# Fitting a helical minibinder to a cyanobacterial methyltransferase

This site on a SAM-dependent methyltransferase from Cyanophyceae mixes exposed hydrophobic side chains with charged and polar ones. The problem for a 65-residue minibinder is to cover the greasy surface while compensating any polar groups it strips of water.

Target sequence: MILRPMIWKFLLFTASFSGLLLTSCAQQVTSQQNSEVPSKTVQVQQTTPATKPQEKTPDVVYVPTPPEVVDKMLEVAKVGKNDILYDLGSGDGRIPIAAAKKFGTQGTGIDIDPERIKEANENAKKQGVSDKVKFLQQDLFKSDFSKATVVTLYLLPELNVKLRSQLFQQLKPGTRIVSHAFDMGDWKPEKTLNVNGRTVYYWTIPKQIPANLRNNTPSS

Starting binder: DDESAFDEFLRMSYKEFRAYRREMARLAQEKGVDFEDLMRLVSKVMKQPGANEETFERYFNKHFN

Co-folded model of the target and the binder:
């Protein structure tokens, strides 16, 4: 029951934006633009207080990136000892840890959840790679990953599209981007691979940002 | 495929984002469908003008049945 309203709320969010945009334009034409904006911003802050999880359902269907997919992601990006790998949304740390174990690669994982950071640090210690990897509790949209030569992702489609502008702004041309499962919207991947029914997408940061990627067009 | 859907998604807290992802994984398991395919379908449907629960159910049934 609760699940269906949440899915519907995402569809309603899309419809609400369209309706909100149209309503705002019509109200501006009718000359009452000032009074609604301040009140609505205050109410918007109150809309999301209560989605506290009481449910502790085991995540049996959803698993982190499977090991064979991790291996393929590192292979397609040609990860080696001299790379600096950033895993954005690092979870239990398995991608930076695998790169460190296999290739001696320096890696950083970024996750906002302190429980994931603790887990990732414990896993790095167990695997004997704590000298090669570190895990930062940060909001990835406020993080500095400009040193990366390889970036790995397993997020959601919409988060990838938002992150895309930050990838273009921070990363040098030729930096390799690998995503498990989800693409980057209008930014067409250079390679798409299938690994036991799982999809891996691959890009490199271009010298010039394609014009169709509006978040990344040069200050237009 | 618009900025507004993107902006509204950004207003989700990290806890809400994780709860959403977990509940979609539960839906995928309940319906016997692949989670990653489901999330791609949701993204595709959300790009459709006027998308709603009825259109999502129609696309879901056509895609997985």

All structures and binding outcomes here are computed, not measured. Each mutant is built on and compared with the baseline, the best design so far, and swaps always name binder residues.

## Helix 2 and the center of the site

The first mutant, p.Arg21Asn, shortens a helix 2 arginine that rests against target Leu156. Relative to the baseline, it is predicted to strongly disfavor complex formation. No reliable bound arrangement emerges, perhaps because asparagine lacks arginine's reach and charge.

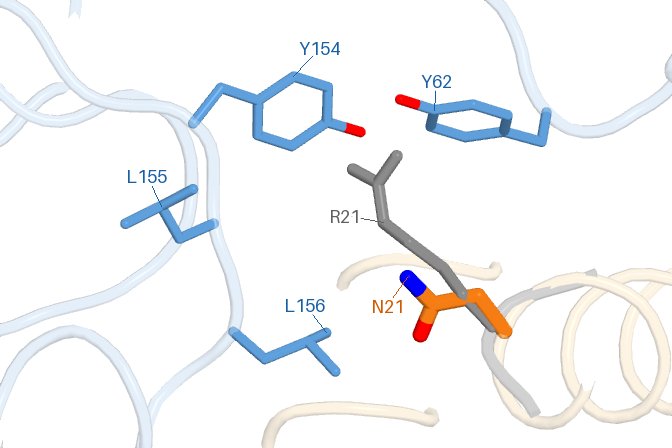
The p.Arg21Asn mutant is laid onto the baseline pose near target Tyr154 and Leu156, with the old side chain gray, the new one orange and target residues blue. In every panel, a dashed line is a polar contact in that particular model; the text counts only contacts that most of the models share.

In p.Met12Trp/p.Arg26Glu, neither original residue touches the target consistently. The pair may render the binder far less potent, as modelled. No convincing complex forms, which the original contacts do not explain.

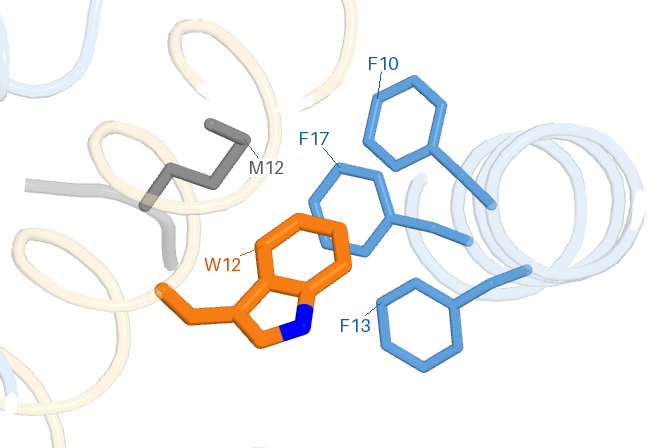
The p.Met12Trp swap is shown with target Phe10, Phe13 and Phe17.

The mutant p.Tyr20Gly/p.Arg21Met replaces two residues that lean on target Leu156. It sharply reduces predicted binding and leaves the binder's placement uncertain. Glycine removes a ring and may loosen the helix, but its effect is entangled with the loss of arginine.

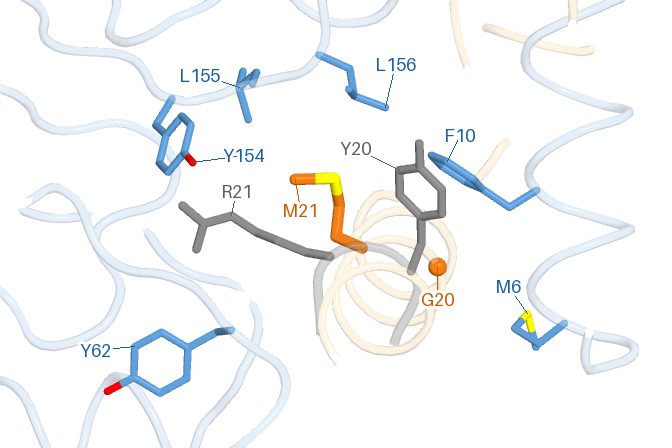
The p.Tyr20Gly/p.Arg21Met swaps appear with target Phe10, Tyr62 and Leu156.

## The polar pocket and surrounding helices

On helix 3, p.Glu36Arg reverses the charge of a residue that hydrogen-bonds to target Tyr154 and His180 and forms a salt bridge with target Arg198. In the predictions, this seems to heavily disfavor complex formation. No clear docking survives, plausibly because arginine cannot accept those hydrogen bonds and repels target Arg198.

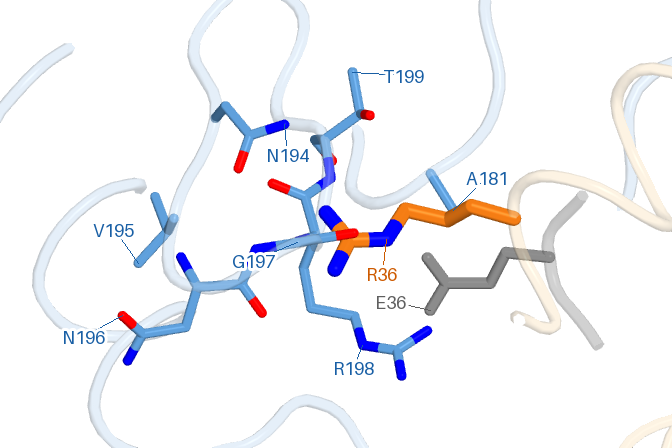
The p.Glu36Arg mutant is laid onto the baseline pose beside target Ala181 and Arg198.

The mutant p.Ala5Gly/p.Ala19Glu changes alanines in helices 1 and 2 that have no lasting target contact. It is predicted to make the binder more potent and becomes the baseline. The binder shifts, its Glu19 grazing target Trp8 and its Tyr20 gaining target Ile7, while its Gly5 stays unengaged. The repositioning may be what helps, but neither swap can take sole credit.

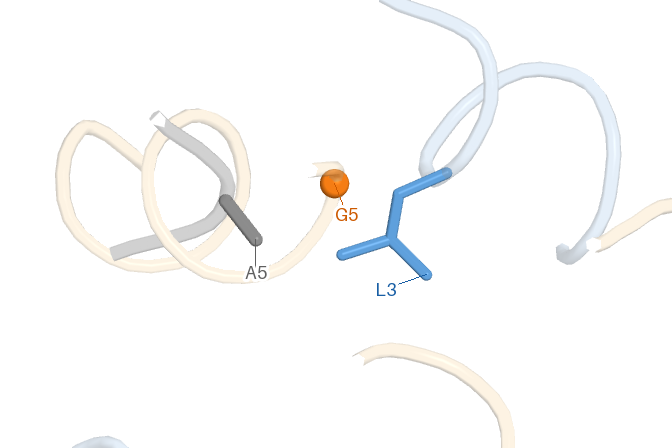
The p.Ala5Gly swap is shown near target Leu3, with the old binder laid onto the new pose.

With p.Arg22Gly/p.Glu36Tyr, the binder gives up a currently unengaged arginine and the carboxylate facing target Tyr154, His180 and Arg198. Computed binding falls steeply, with no dependable pose. Tyrosine cannot replace the salt bridge, and glycine may also weaken helix 2.

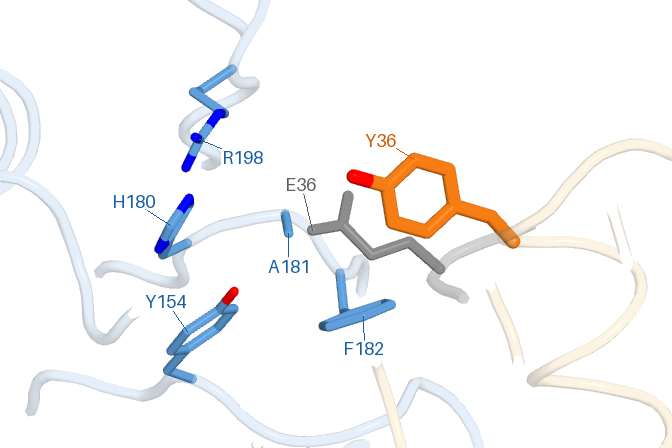
The p.Glu36Tyr swap is shown with target Tyr154, His180 and Arg198.

The mutant p.Tyr20Phe/p.Arg21Asn alters two neighbors of target Leu156, of which the tyrosine also meets target Ile7. It is predicted to strongly disfavor the complex, and the binder finds no settled position. Since p.Arg21Asn did this alone, we learn little about the tyrosine hydroxyl.

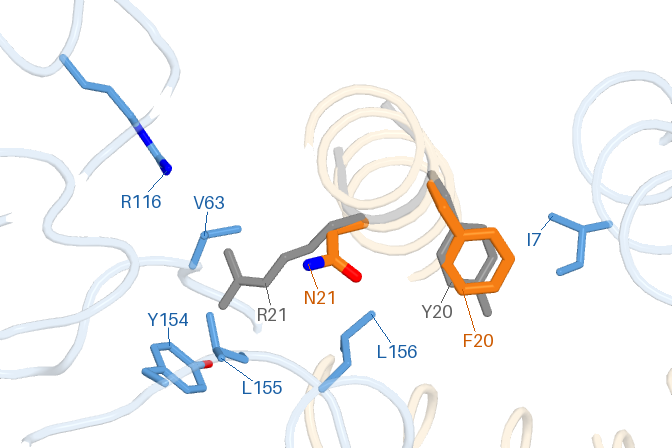
The p.Tyr20Phe/p.Arg21Asn mutant is laid onto the baseline pose near target Ile7 and Leu156.

In p.Ala25Gly/p.Leu27Gly, the original alanine brushes target Val61 and Val63, and the leucine sits against target Thr14. The expected result is a far less potent binder. Its docking is unresolved, possibly because two glycines both remove packing surface and destabilize helix 2.

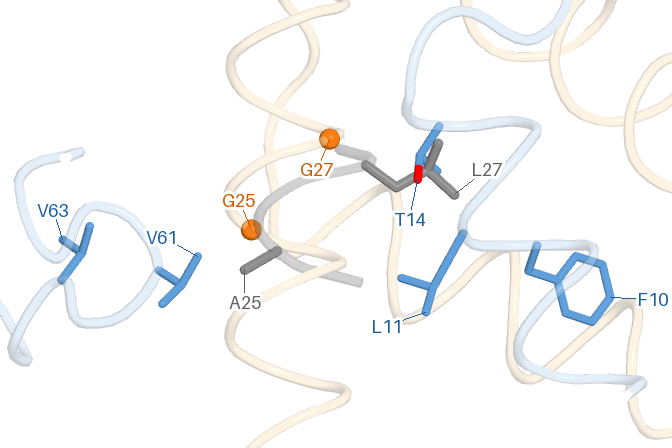
The p.Ala25Gly/p.Leu27Gly swaps appear with target Thr14, Val61 and Val63.

Next comes p.Leu10Ala/p.Tyr14Arg/p.Glu19Leu/p.Arg21Glu. On the target, the leucine contacts Glu158 and Lys162, the tyrosine covers Ile112 and Asp139 through Phe141, the glutamate skims Trp8, and the arginine meets Leu156. The combination greatly reduces predicted binding, leaving no credible complex. Putting charge on the tyrosine's largely hydrophobic patch is one of several possible causes.

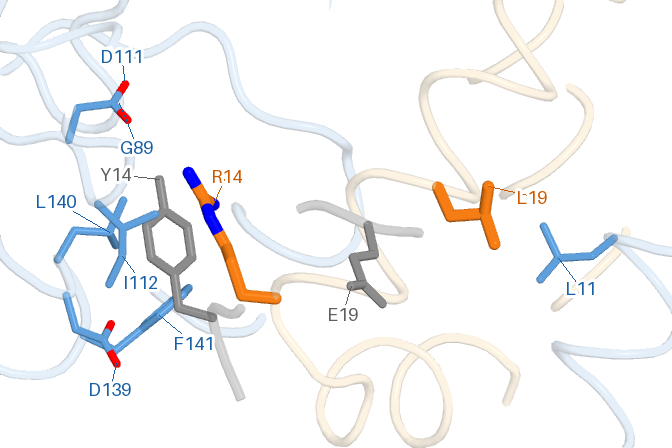
The p.Tyr14Arg/p.Glu19Leu swaps are shown with target Leu11, Ile112 and Phe141.

The swap p.Val42Tyr enlarges a helix 3 residue with no regular target partner. In the model, it seems to disfavor complex formation. The tyrosine reaches target Phe10, but the binder moves and its Arg40 stops packing against target Phe182, so the new contact may cost more than it earns.

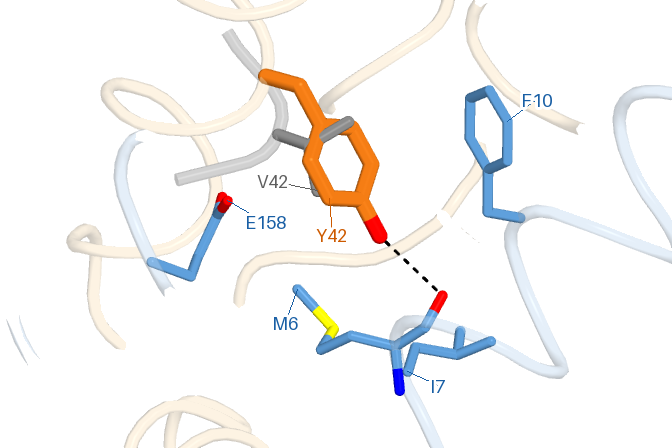
The p.Val42Tyr swap is shown near target Ile7, Phe10 and Glu158.

The swap p.Glu36Asp removes one methylene from the acid engaging target Tyr154, His180 and Arg198. It is predicted to render the binder far more potent and is carried forward. Aspartate keeps the hydrogen bonds and salt bridge, and both it and binder Phe35 now nestle against target Tyr154. The shorter side chain probably seats helix 3 more snugly, outweighing losses elsewhere, including the salt bridge from binder Arg18 to target Asp113.

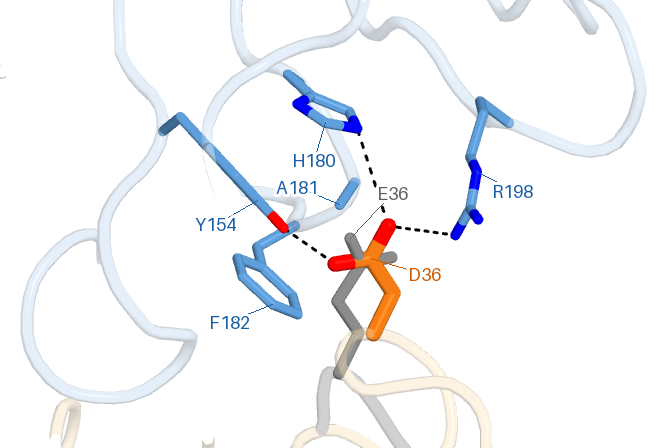
The p.Glu36Asp swap appears among target Tyr154, His180 and Arg198.

In p.Tyr14Gln/p.Met24Trp/p.Ala25Lys/p.Ser43Met, the tyrosine covers the patch around target Phe141, and the methionine has no steady partner. The alanine grazes target Val61 and Val63, while the serine hydrogen-bonds to target Glu158. Together the swaps severely reduce modelled binding, with no trustworthy pose. Lost aromatic packing, a lost hydrogen bond and added bulk could each contribute.

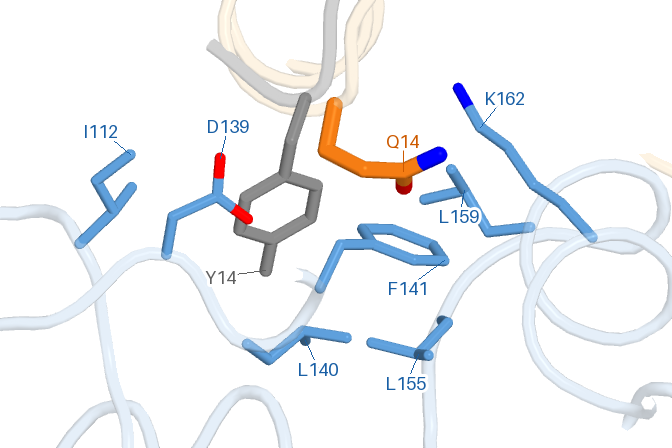
The p.Tyr14Gln swap is laid onto the baseline pose near target Ile112, Phe141 and Leu159.

The mutant p.Phe6Met/p.Asp36Arg replaces a ring in glancing contact with target Glu158 and the acid paired with target Arg198. It is computed to strongly disfavor association. No defined complex remains, which fits the earlier charge reversal at binder position 36.

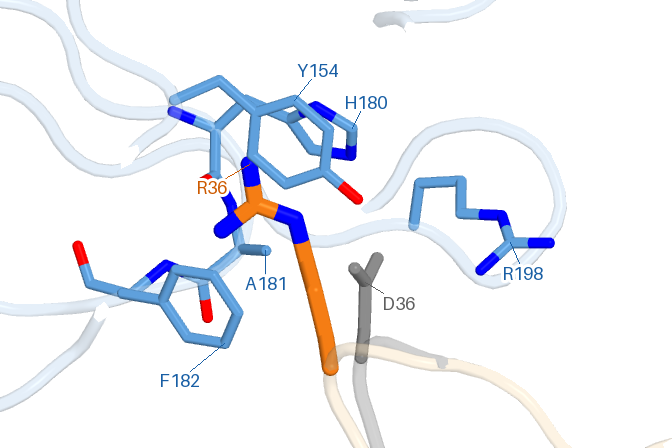
The p.Asp36Arg swap is laid onto the baseline pose beside target Tyr154, His180 and Arg198.

## The Glu158 helix of the target and the outer patches

In p.Phe9Leu/p.Leu27Val, the helix 1 phenylalanine lies against target Glu158, while the leucine no longer has a consistent contact. The binder is predicted to be about equally potent, so the baseline stays. Binder Leu9 meets target Ile7 and Glu158, and binder Phe6 settles onto target Glu158 and Val161. Position 9 apparently does not need a ring.

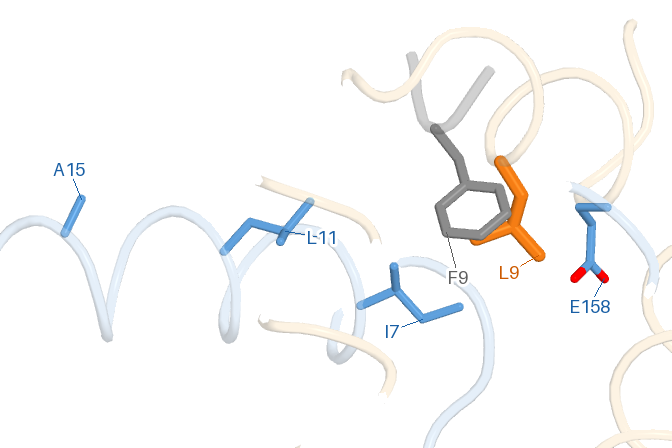
The p.Phe9Leu swap is shown with target Ile7, Leu11 and Glu158.

The mutant p.Phe17Val/p.Ala25Ser changes a ring resting on target Glu158 and Leu159 and the alanine near target Val61. It greatly reduces predicted binding. Valine retains only target Leu159, and although serine hydrogen-bonds to the backbone of target Val61, binder Phe35 loses target Val63 and Tyr154. A small, branched valine may underfill the space, though neither swap is tested alone.

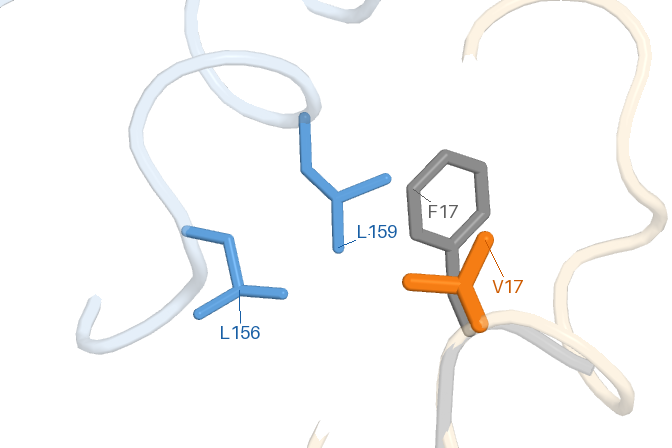
The p.Phe17Val swap appears by target Leu156 and Leu159, with the old binder laid onto the new pose.

The mutant p.Phe9Met/p.Glu53Met replaces the ring on target Glu158 and an unengaged helix 4 glutamate. In the predictions it seems to favor complex formation, and it becomes the baseline. Binder Met9 keeps target Glu158, binder Met53 reaches target Lys9, Leu12 and Phe13, and binder Phe6 gains target Pro157, Glu158 and Val161. Broader nonpolar coverage is a likely reason, to which either swap could contribute.

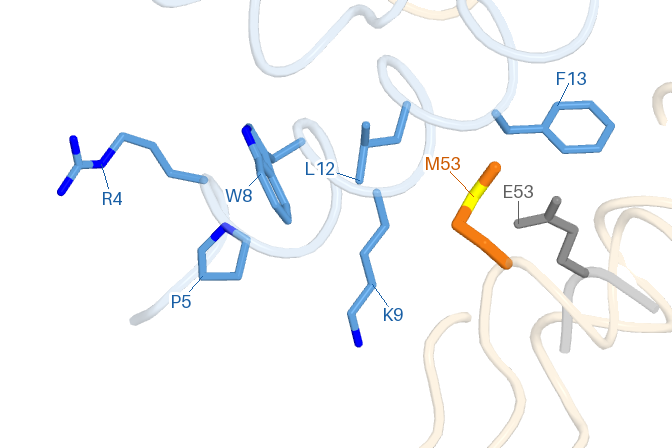
The p.Glu53Met swap is shown with target Lys9, Leu12 and Phe13.

In p.Arg21Trp/p.Phe60Met, the arginine touches target Leu156 and now hydrogen-bonds to the backbone of target Val63, while the helix 4 phenylalanine meets target Phe13 and Phe17. The modelled binder is far less potent. Tryptophan spreads over target Tyr62 and Tyr154 through Leu156 without that hydrogen bond, and methionine only skims target Phe17. Either the lost polar contact or the weaker helix 4 packing could be responsible.

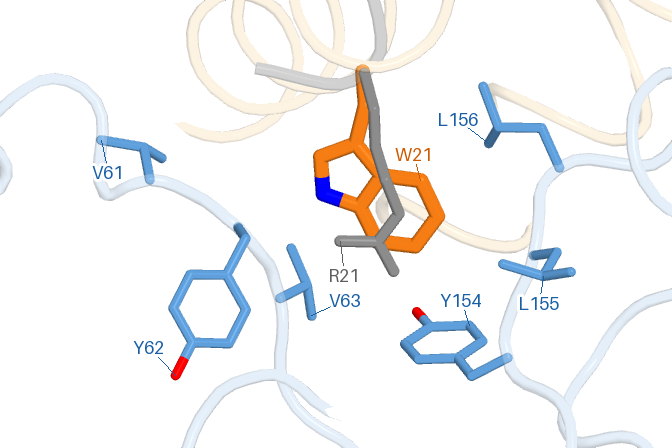
The p.Arg21Trp swap appears among target Tyr62, Val63, Tyr154 and Leu156.

Consider p.Ser4Thr/p.Met12Trp/p.Arg18Tyr/p.Lys31Gln. The serine has no stable contact, and the methionine makes a backbone hydrogen bond with target Lys162. The arginine pairs with target Asp111 and touches target Ile112, and the lysine lies on target Phe17. This set boosts predicted binding and is kept.

Binder Tyr18 lies against target Ile112 and hydrogen-bonds to target Asp113. The tryptophan preserves the backbone bond, while the threonine and glutamine have no steady partners. Binder Phe17 gains target Phe141 and Lys162, and binder Arg21 switches to the backbone of target Tyr154. Tyrosine plausibly suits this half-greasy, half-polar edge, but its contribution is not isolated.

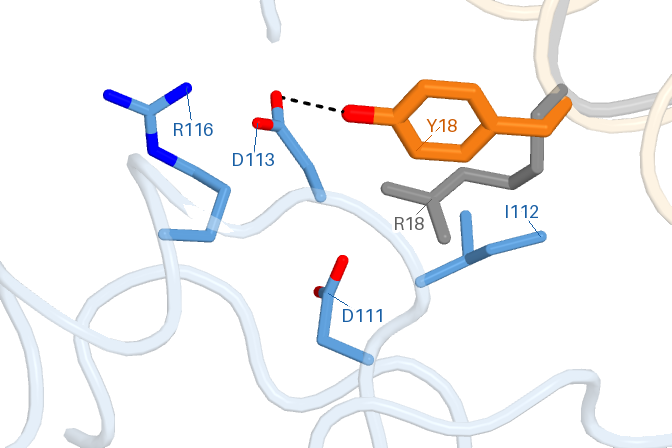
The p.Arg18Tyr swap is shown by target Asp111, Ile112 and Asp113, with the old binder laid onto the new pose.

## The whole interface

That mutant is the best overall and is predicted to bind far better than the start. It carries p.Ser4Thr/p.Ala5Gly/p.Phe9Met/p.Met12Trp/p.Arg18Tyr/p.Ala19Glu/p.Lys31Gln/p.Glu36Asp/p.Glu53Met.

Final binder: DDETGFDEMLRWSYKEFYEYRREMARLAQEQGVDFDDLMRLVSKVMKQPGANMETFERYFNKHFN

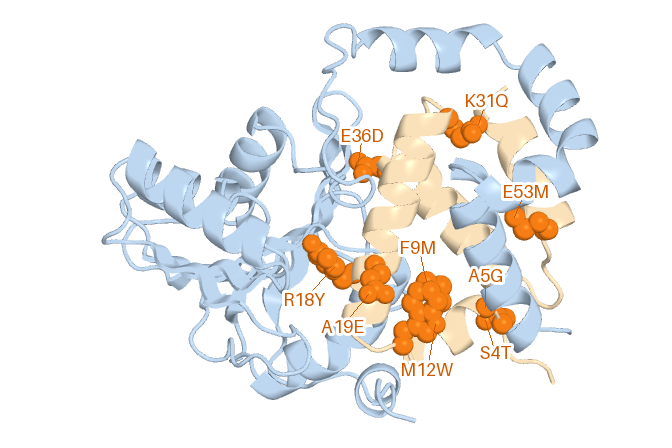
The final complex shows the target in pale blue, the binder in pale orange and side chains that differ from the start as orange spheres.

The predictions most clearly favor a short acid at binder position 36, facing target Tyr154, His180 and Arg198, and arginine at 21, reaching across target Leu156 to the nearby backbone. Combined swaps more tentatively favor aromatic residues at binder positions 14, 17 and 18, around target Ile112, Phe141 and Leu159. They also support a nonpolar residue at 9 and methionine at 53, which ends up against target Phe10 and Phe13.

They argue against positive charge at binder position 36, a short side chain at 21, a bulky ring at 42 and, less certainly, glycines in helix 2. Extra contacts appear worthwhile only when the central anchors stay in place.